# Mutations in a minibinder against a glyoxalase-like domain protein

The binder covered a surface of a glyoxalase-like domain protein from Sphingomonadaceae made up of strands, their connecting loops, a short helical stretch and the C-terminal tail. Aromatic, aliphatic and proline side chains lay there among acidic residues and exposed backbone groups.

Target sequence: MLDYSKVFHTGVLVPDLDEAMAFYARTLGLKFAEPFTLEAFPVWTPEAGLKTITNRFTISCEGPVRLELQQGEAGSFFDAAASRGDHVGLWVDEVAGTVDDLTAQGWSVIAAGAAPEERWGPFAYVRPAGGGMVVELASSMLRPAFERWWQGGPLTLD

Starting binder, 63 residues: SEEEKEFLRKFKEWFLRFQKGRSKEEALEAAEEKLEEAVEEGIISELKARNLLFEMRAITIFR

This is the structural model for those sequences.
Amino acid sequence: MLDYSKVFHTGVLVPDLDEAMAFYARTLGLKFAEPFTLEAFPVWTPEAGLKTITNRFTISCEGPVRLELQQGEAGSFFDAAASRGDHVGLWVDEVAGTVDDLTAQGWSVIAAGAAPEERWGPFAYVRPAGGGMVVELASSMLRPAFERWWQGGPLTLD
Amino acid sequence: SEEEKEFLRKFKEWFLRFQKGRSKEEALEAAEEKLEEAVEEGIISELKARNLLFEMRAITIFR
Repeated sequence: MLDYSKVFHTGVLVPDLDEAMAFYARTLGLKFAEPFTLEAFPVWTPEAGLKTITNRFTISCEGPVRLELQQGEAGSFFDAAASRGDHVGLWVDEVAGTVDDLTAQGWSVIAAGAAPEERWGPFAYVRPAGGGMVVELASSMLRPAFERWWQGGPLTLD
Repeated sequence: SEEEKEFLRKFKEWFLRFQKGRSKEEALEAAEEKLEEAVEEGIISELKARNLLFEMRAITIFR
């Protein structure tokens, strides 16, 4: 069962990360973590299978709900031209278990960090099969790294 | 650069296959060695190597 109190961001796909950061800093007063480039980012989709892509992203520093901006490789799920990945993001303790619960109830996985046979990886993007809100399920194992990052530290895992 | 792009493509493909069936320690140690060499040869920056190591760690944790 989703716990909506775990929402931590809204996410927006953008064609130019630096321009978007400047726009939201000017218009909304947001400050952003230092952008991070995922150079070898594995992304699975039903239509393409598992591909590795480049994805440059940031997140606003102040909470409780932050704005995530992603500039994804052209043609990928995160390509802003398709606008498929705008979403609400939640921390979940178990991505695969949460996907199992939701797919049993009429949701579909539209992107994930690994293939279904590998149990989805660190995140999954899900949507009701008949259409509706895109939700990102992000593994809470990543939460301490993201907290350090949006507080001015490096984005690291250990 | 063209050399950097070639390295990144080959490194990504190599790691995804190499890490399967190996311990996390073994996979990450091998990745660190390749990234260190690429930095010493001037193919990639230290920052990019650190970012790639973050990504490789994520892959091994969540496989």

All structures and binding outcomes are computer predictions, with designs judged by a model's scoring of the interface rather than by experiment.

Binder helix 3 initially supplied most contacts, running from target Phe36 and Glu39 to Pro122 and Met141, while helix 1 contributed Lys12. Each step mutated the baseline, the best design up to that point, and was compared with it. All mutations were in the binder.

## Step 1: L52I and E55Q

L52I with E55Q gave a large predicted loss. In helix 3, Leu52 had rested against target Glu39, while Glu55 hydrogen-bonded to the target backbone from Glu39 to Phe41. The variant could not be placed reliably, so neither mutation could be singled out.

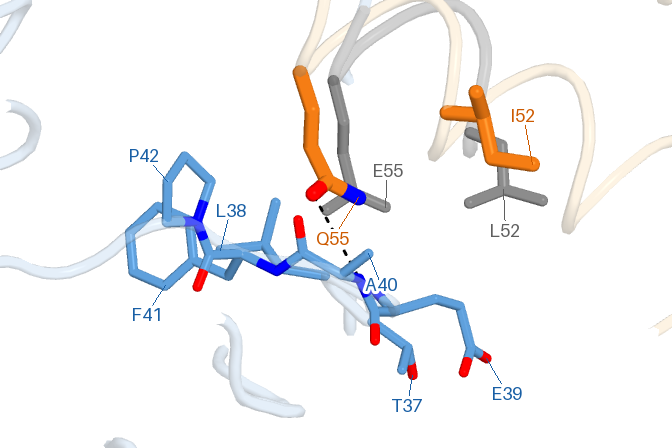
L52I and E55Q near target Leu38, Glu39 and Phe41, with old side chains gray, new ones orange and target residues blue. Here and below, any dashes link polar atoms that lie close in one sampled model; the text follows the consensus of the predictions, so the two can differ.

## Step 2: N51W and L52Y

With N51W and L52Y, the modelled interface deteriorated sharply. Asn51 and Leu52 had lain against target Phe36 and Glu39, respectively. No dependable binding mode emerged, perhaps because two adjacent aromatic rings crowded this face of helix 3.

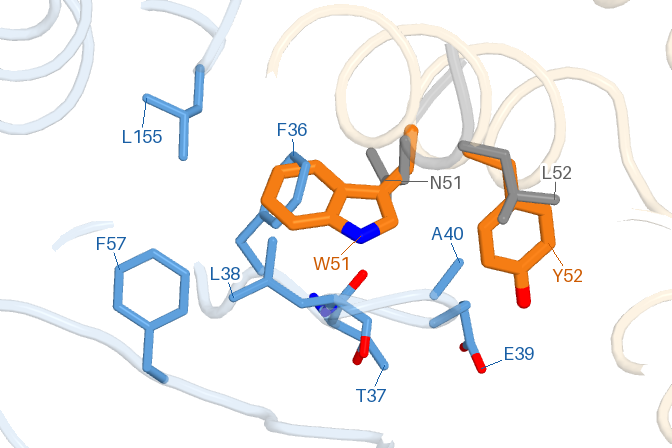
N51W and L52Y overlaid on the earlier pose, near target Phe36, Thr37 and Glu39.

## Step 3: L16A

L16A left the score essentially unchanged and was not retained. Leu16, in helix 1, had only grazed target Thr52, and alanine made no consistent contact. The larger side chain appeared dispensable.

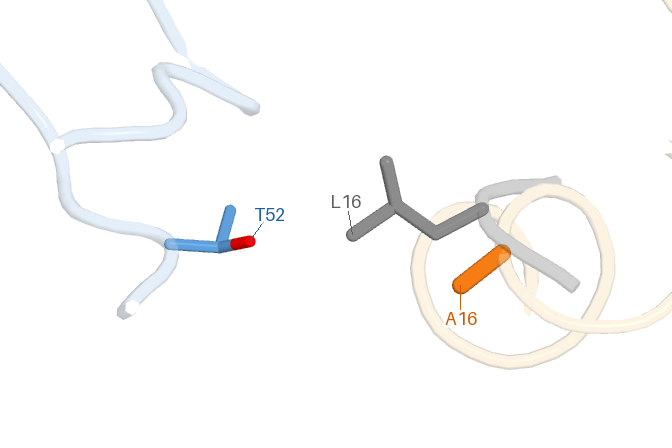
L16A beside target Thr52.

## Step 4: E55P and A58F

E55P and A58F together were expected to hurt binding severely. The model could not settle on a complex. Proline removed the hydrogen-bonding side chain of Glu55 and may have distorted helix 3, while phenylalanine added bulk where Ala58 had just reached target Leu157.

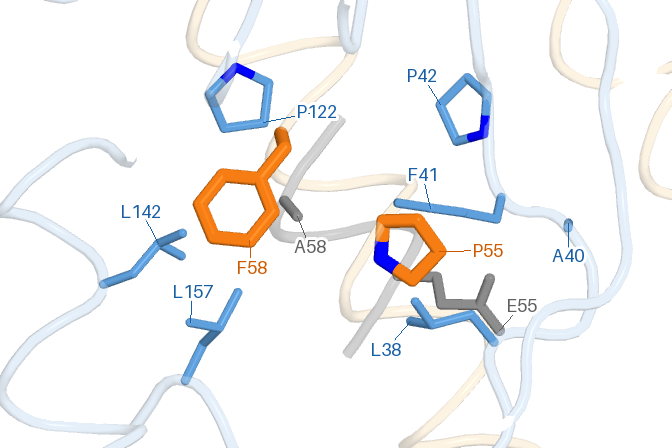
E55P and A58F amid target Leu38, Phe41, Pro122 and Leu157.

## Step 5: K12F and R57K

The K12F and R57K variant was superior by the score and became the baseline. In helix 1, Lys12 had touched target Ala40 and hydrogen-bonded to the Glu39 backbone. Phe12 instead lay against target Pro42 and Thr52, whose nonpolar surfaces can suit an aromatic ring.

In helix 3, Lys57 still touched target Leu157 but exchanged the arginine's salt bridge with Asp158 for a hydrogen bond to the Leu157 backbone. Binder Asn51 also gained a bond to the target Thr37 backbone. Either mutation could have driven the gain.

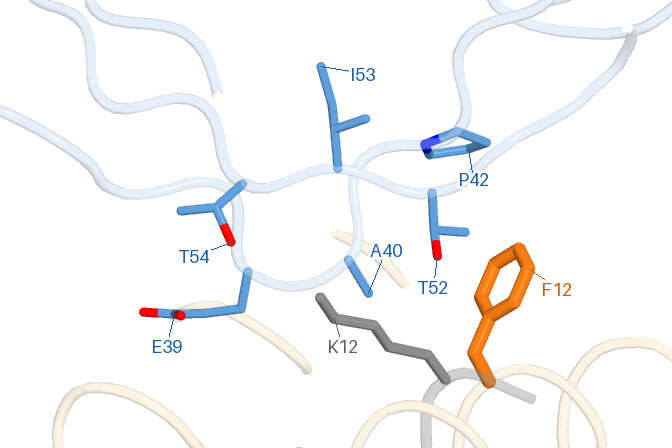
K12F near target Glu39, Ala40, Pro42 and Thr52.

## Step 6: K5V and L47E

Combining K5V and L47E made the modelled interaction much weaker. No trustworthy placement was found, although neither Lys5 in helix 1 nor Leu47 in helix 3 had consistently touched the target. The contacts did not explain the loss.

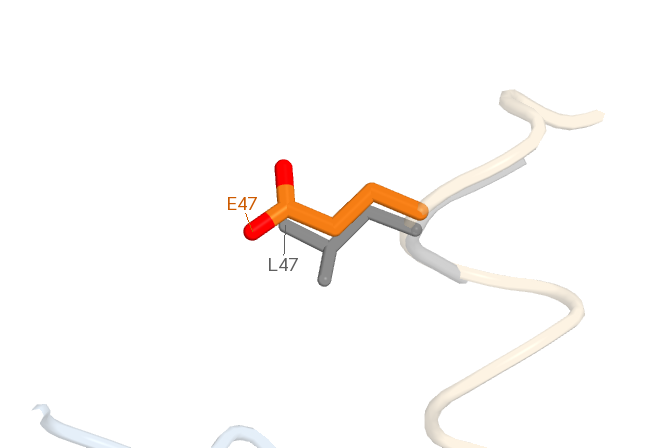
L47E overlaid on the earlier pose, with no target residue close enough to draw.

## Step 7: K48S and N51D

K48S with N51D was far inferior by the score, and its position on the target was uncertain. Lys48 had touched target Glu39, and Asn51 had met Phe36 and the Thr37 backbone. Removing a positive charge while adding a negative one may have been unfavorable beside this acidic surface.

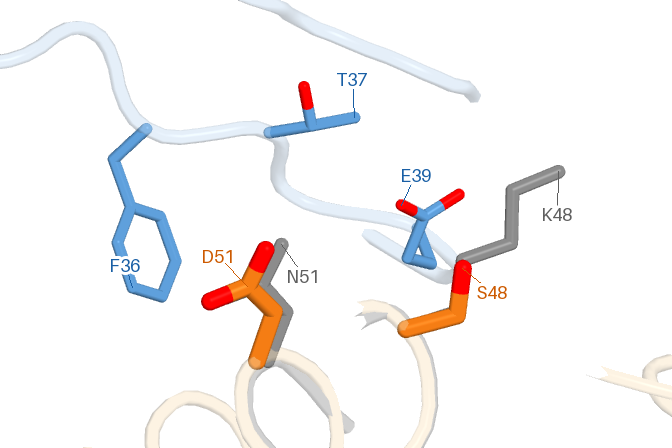
K48S and N51D overlaid on the earlier pose, near target Phe36, Thr37 and Glu39.

## Step 8: K20E and N51E

K20E and N51E produced no appreciable predicted change, so the baseline stood. Loop position 20 stayed clear of the target. The binder moved, and Glu51 kept the contact with target Phe36 without bonding to Thr37. A negative charge at position 51 was thus tolerable, and seemed insufficient alone to explain step 7.

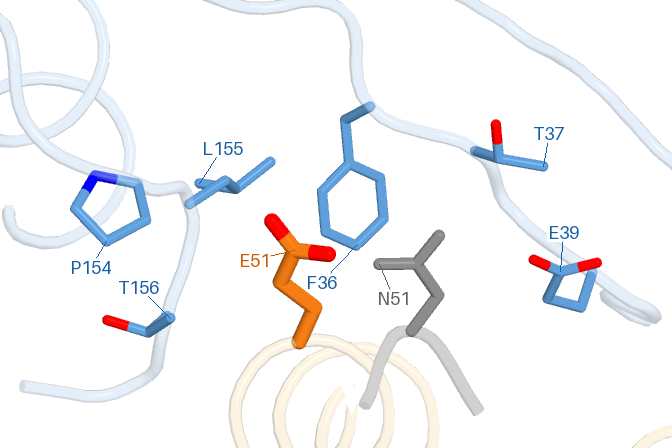
N51E near target Phe36, Thr37 and Glu39.

## Step 9: E55V and F62V

E55V with F62V brought a large predicted gain and was carried forward. Val55 gave up the glutamate's backbone hydrogen bonds and nestled among target Leu38, Phe41 and Pro42, a nonpolar cluster plausibly better matched by a small hydrophobic side chain. At the end of helix 3, Val62 kept contact with target Gly121 and Pro122 but no longer reached Ser139, Met141 or Leu142.

The binder repositioned, bringing its Lys5 against target Glu39 and its Arg9 against Ala40 and the Glu39 backbone, while its Lys48 and Leu52 left Glu39. The gain could have reflected either mutation or this wider rearrangement.

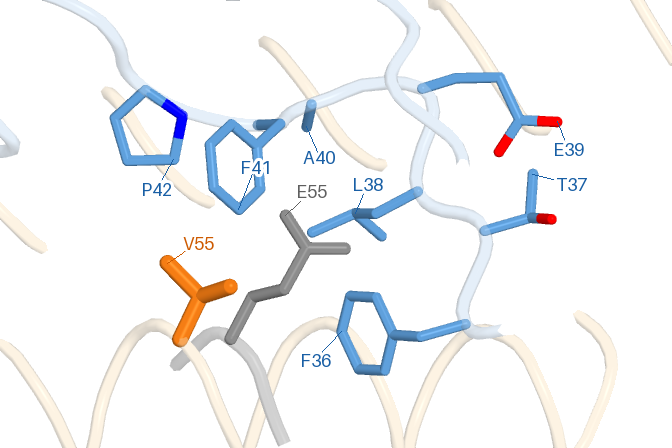
E55V beside target Leu38, Phe41 and Pro42.

## Step 10: F54N and K57H

After F54N and K57H, the modelled interface deteriorated greatly, leaving no credible arrangement. Phe54 had spanned target Phe36 and the tail from Leu155 to Leu157, and Lys57 had bonded to the Leu157 backbone. A small polar asparagine probably could not replace the ring, although the histidine may also have contributed.

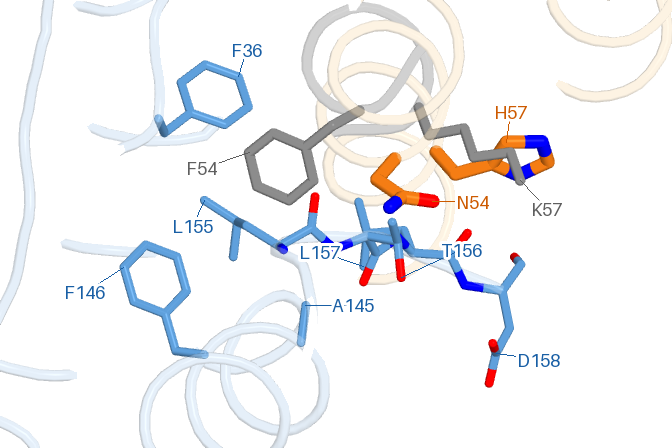
F54N and K57H overlaid on the earlier pose, near target Phe36, Leu155 and Leu157.

## Step 11: K5L and R50E

K5L plus R50E resulted in a large predicted loss. Lys5 had touched target Glu39, and Arg50 in helix 3 had lain along Pro154 and Thr156; neither replacement held a contact. Charge reversal near target Glu34 may have been unfavorable. Binder Arg9 also lost its contact with target Ala40 and its bonds to the Glu39 and Thr52 backbones.

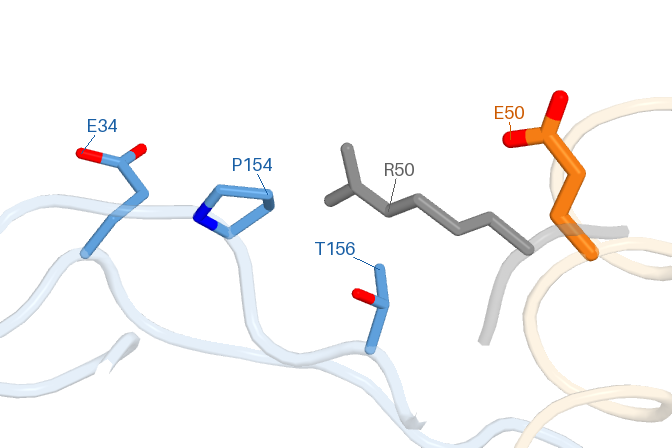
R50E near target Glu34, Pro154 and Thr156.

## Step 12: V55L

V55L alone made the modelled interaction weaker. Leucine retained target Leu38 and Phe41 but reached Phe36 in place of Pro42, and binder Arg9 lost the same contacts as in step 11. Since both side chains are hydrophobic, the preference for valine probably reflected size and shape.

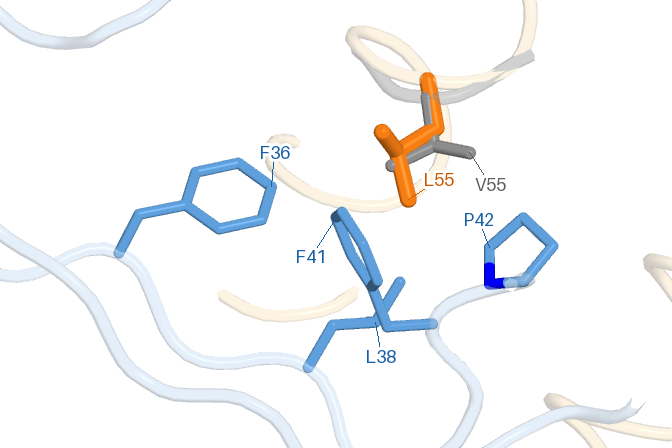
V55L among target Phe36, Leu38, Phe41 and Pro42.

## Step 13: R9M and N51V

R9M and N51V were expected to hurt considerably, and the complex could not be modelled with confidence. From helix 1, Arg9 had formed a salt bridge with target Glu73 and hydrogen bonds to Thr54 and the Glu39 and Thr52 backbones. Methionine could not reproduce this network, nor could valine supply the bond from Asn51 to target Thr37. Because step 8 tolerated losing the latter, R9M was the likelier cause.

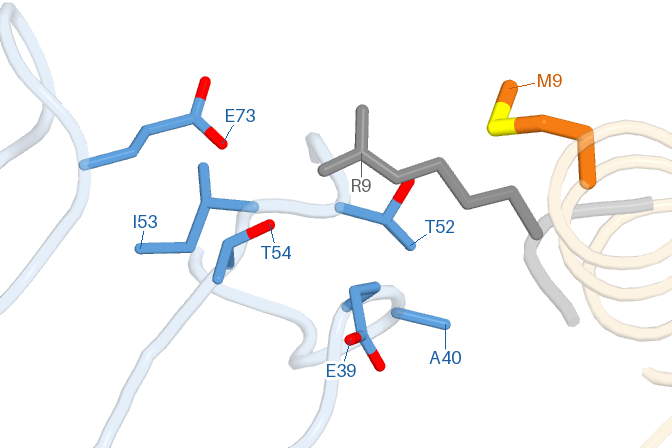
R9M overlaid on the earlier pose, near target Glu39, Thr52, Thr54 and Glu73.

## Step 14: L16E and R50P

The L16E and R50P design was markedly inferior by the score. Leu16 had brushed target Leu50, whereas Glu16 sat near the like-charged target Glu118. Pro50 lost the arginine's contacts with target Pro154 and Thr156 and may have disturbed helix 3. Binder Arg9 again lost contacts.

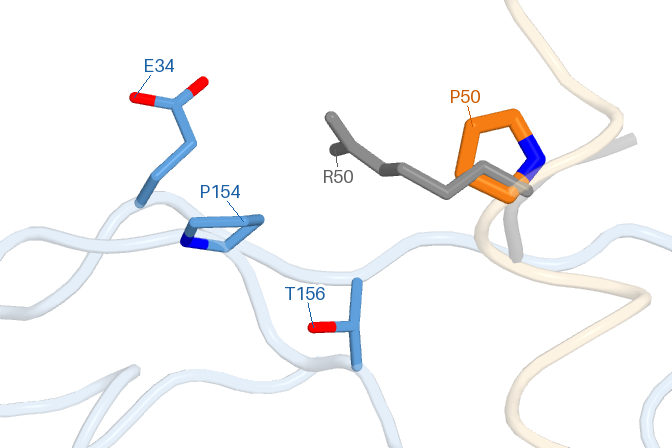
R50P near target Glu34, Pro154 and Thr156.

## Step 15: F12W and R50I

With F12W and R50I, the modelled interaction became much weaker. Trp12 preserved the contacts with target Pro42 and Thr52 and added Ala40, including a backbone hydrogen bond. Ile50, however, no longer engaged the target's tail, and binder Lys5 and Arg9 lost contacts around target Glu39. Any benefit from tryptophan was apparently outweighed.

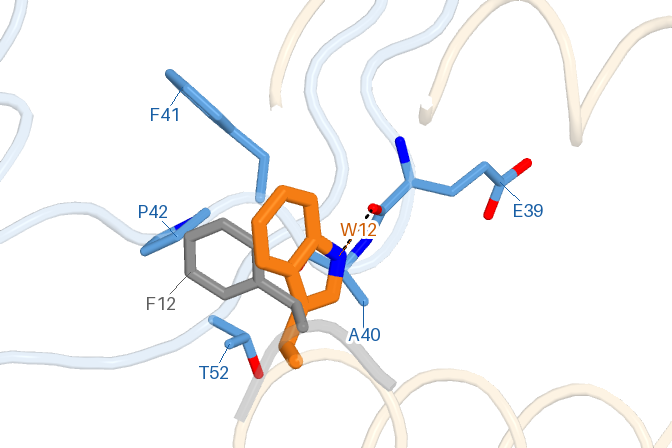
F12W beside target Ala40, Pro42 and Thr52.

## Step 16: F12R and R50S

F12R with R50S led to a substantial predicted loss. Arg12 touched target Thr52 but not Pro42, Ser50 only skimmed Thr156, and the Arg9 network thinned. Steps 11, 14, 15 and 16 together suggested that binder Arg50 mattered, although it was never replaced alone.

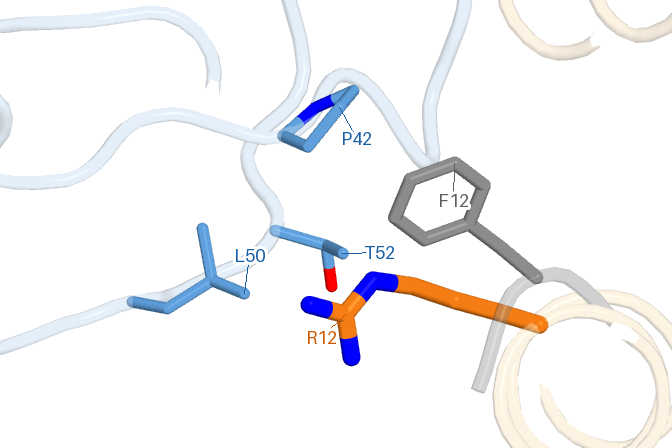
F12R near target Pro42, Leu50 and Thr52.

## Step 17: L8M and I59Y

L8M and I59Y were roughly neutral by the score and were not adopted. In helix 1, Met8 remained as peripheral to target Leu38, Glu39 and Ala40 as leucine had been. In helix 3, Tyr59 traded the isoleucine's contact with target Pro122 for Ala114 and a hydrogen bond to Glu118. Binder Arg9 lost the same contacts as in step 11, so their loss did not always signal a poorer design.

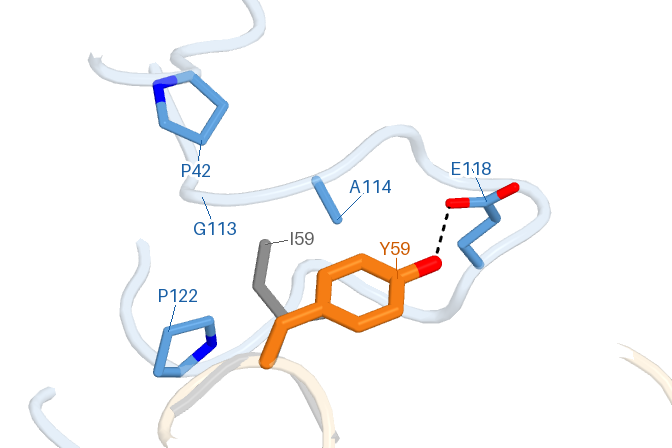
I59Y near target Ala114, Glu118 and Pro122.

## Step 18: K5V

K5V alone improved the modelled interface and entered the baseline. Valine touched target Glu39 as lysine had, and binder Arg9 lost its bond to the target Thr52 backbone, so the contacts offered no clear reason. The same mutation had been part of the large loss in step 6, which implicated L47E or the different baseline there.

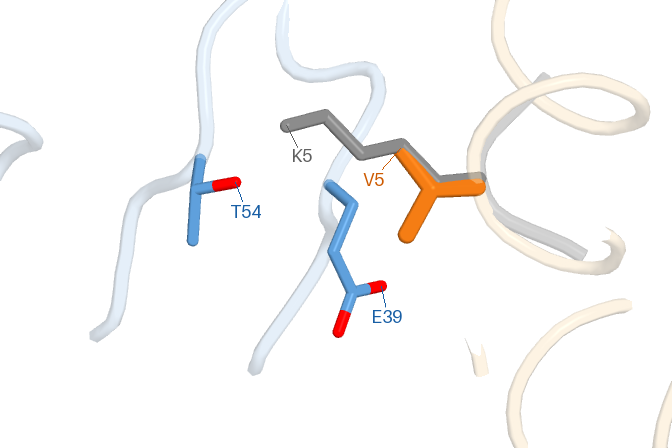
K5V near target Glu39 and Thr54.

## Step 19: I59A

I59A on its own caused a large predicted loss. Ile59 had only lightly touched target Pro42, Gly113 and Pro122, and alanine barely reached Pro122. Binder Arg9 also lost contacts with target Glu39, Ile53 and Thr54. Given the tolerance of tyrosine, bulk at position 59 may have helped seat the binder.

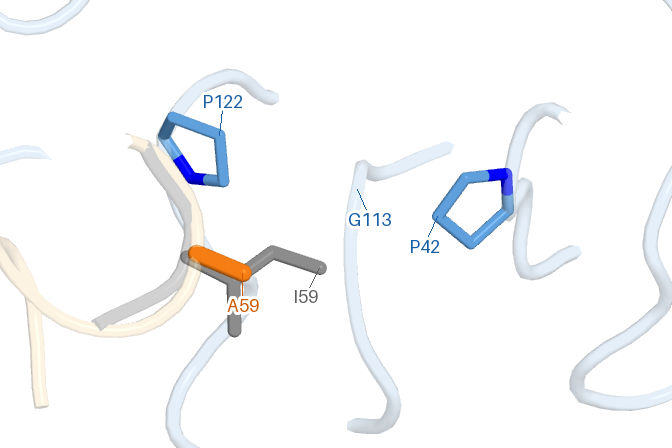
I59A near target Pro42, Gly113 and Pro122.

## The final design

The best design came from step 18 and carried K5V, K12F, E55V, R57K and F62V. It was far superior to the start by the score, with a confidently predicted interface.

Final sequence: SEEEVEFLRKFFEWFLRFQKGRSKEEALEAAEEKLEEAVEEGIISELKARNLLFVMKAITIVR

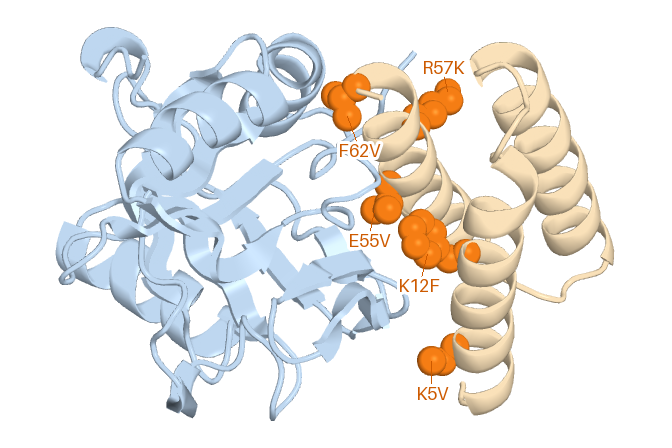
The final complex, with the target pale blue, the binder pale orange and side chains that differ from the start as orange spheres.

## What the predictions favored

The predictions favored a nonpolar core on binder helix 3. Aromatic Phe54 bridged target Phe36 and the tail, and compact Val55 suited target Leu38, Phe41 and Pro42 better than leucine. Binder Ala58, Ile61 and Val62 extended this surface across target Pro122, Met141 and Leu142. On helix 1, the favored design had aromatic Phe12 over target Pro42 and Thr52, and valine at position 5.

Positive and polar side chains bordered this core. In the final model, binder Arg9, Lys48 and Arg50 formed salt bridges with target Glu73, Glu39 and Glu34, respectively, while binder Asn51 and Lys57 bonded to the target backbone at Thr37 and Leu157.

The predictions most directly disfavored shrinking binder Ile59 to alanine or enlarging Val55 to leucine. Paired mutations also argued, less conclusively, against replacing Arg9, Arg50 or Phe54, putting proline in helix 3, crowding positions 51 and 52 with aromatic rings, or placing an acidic side chain near target Glu118.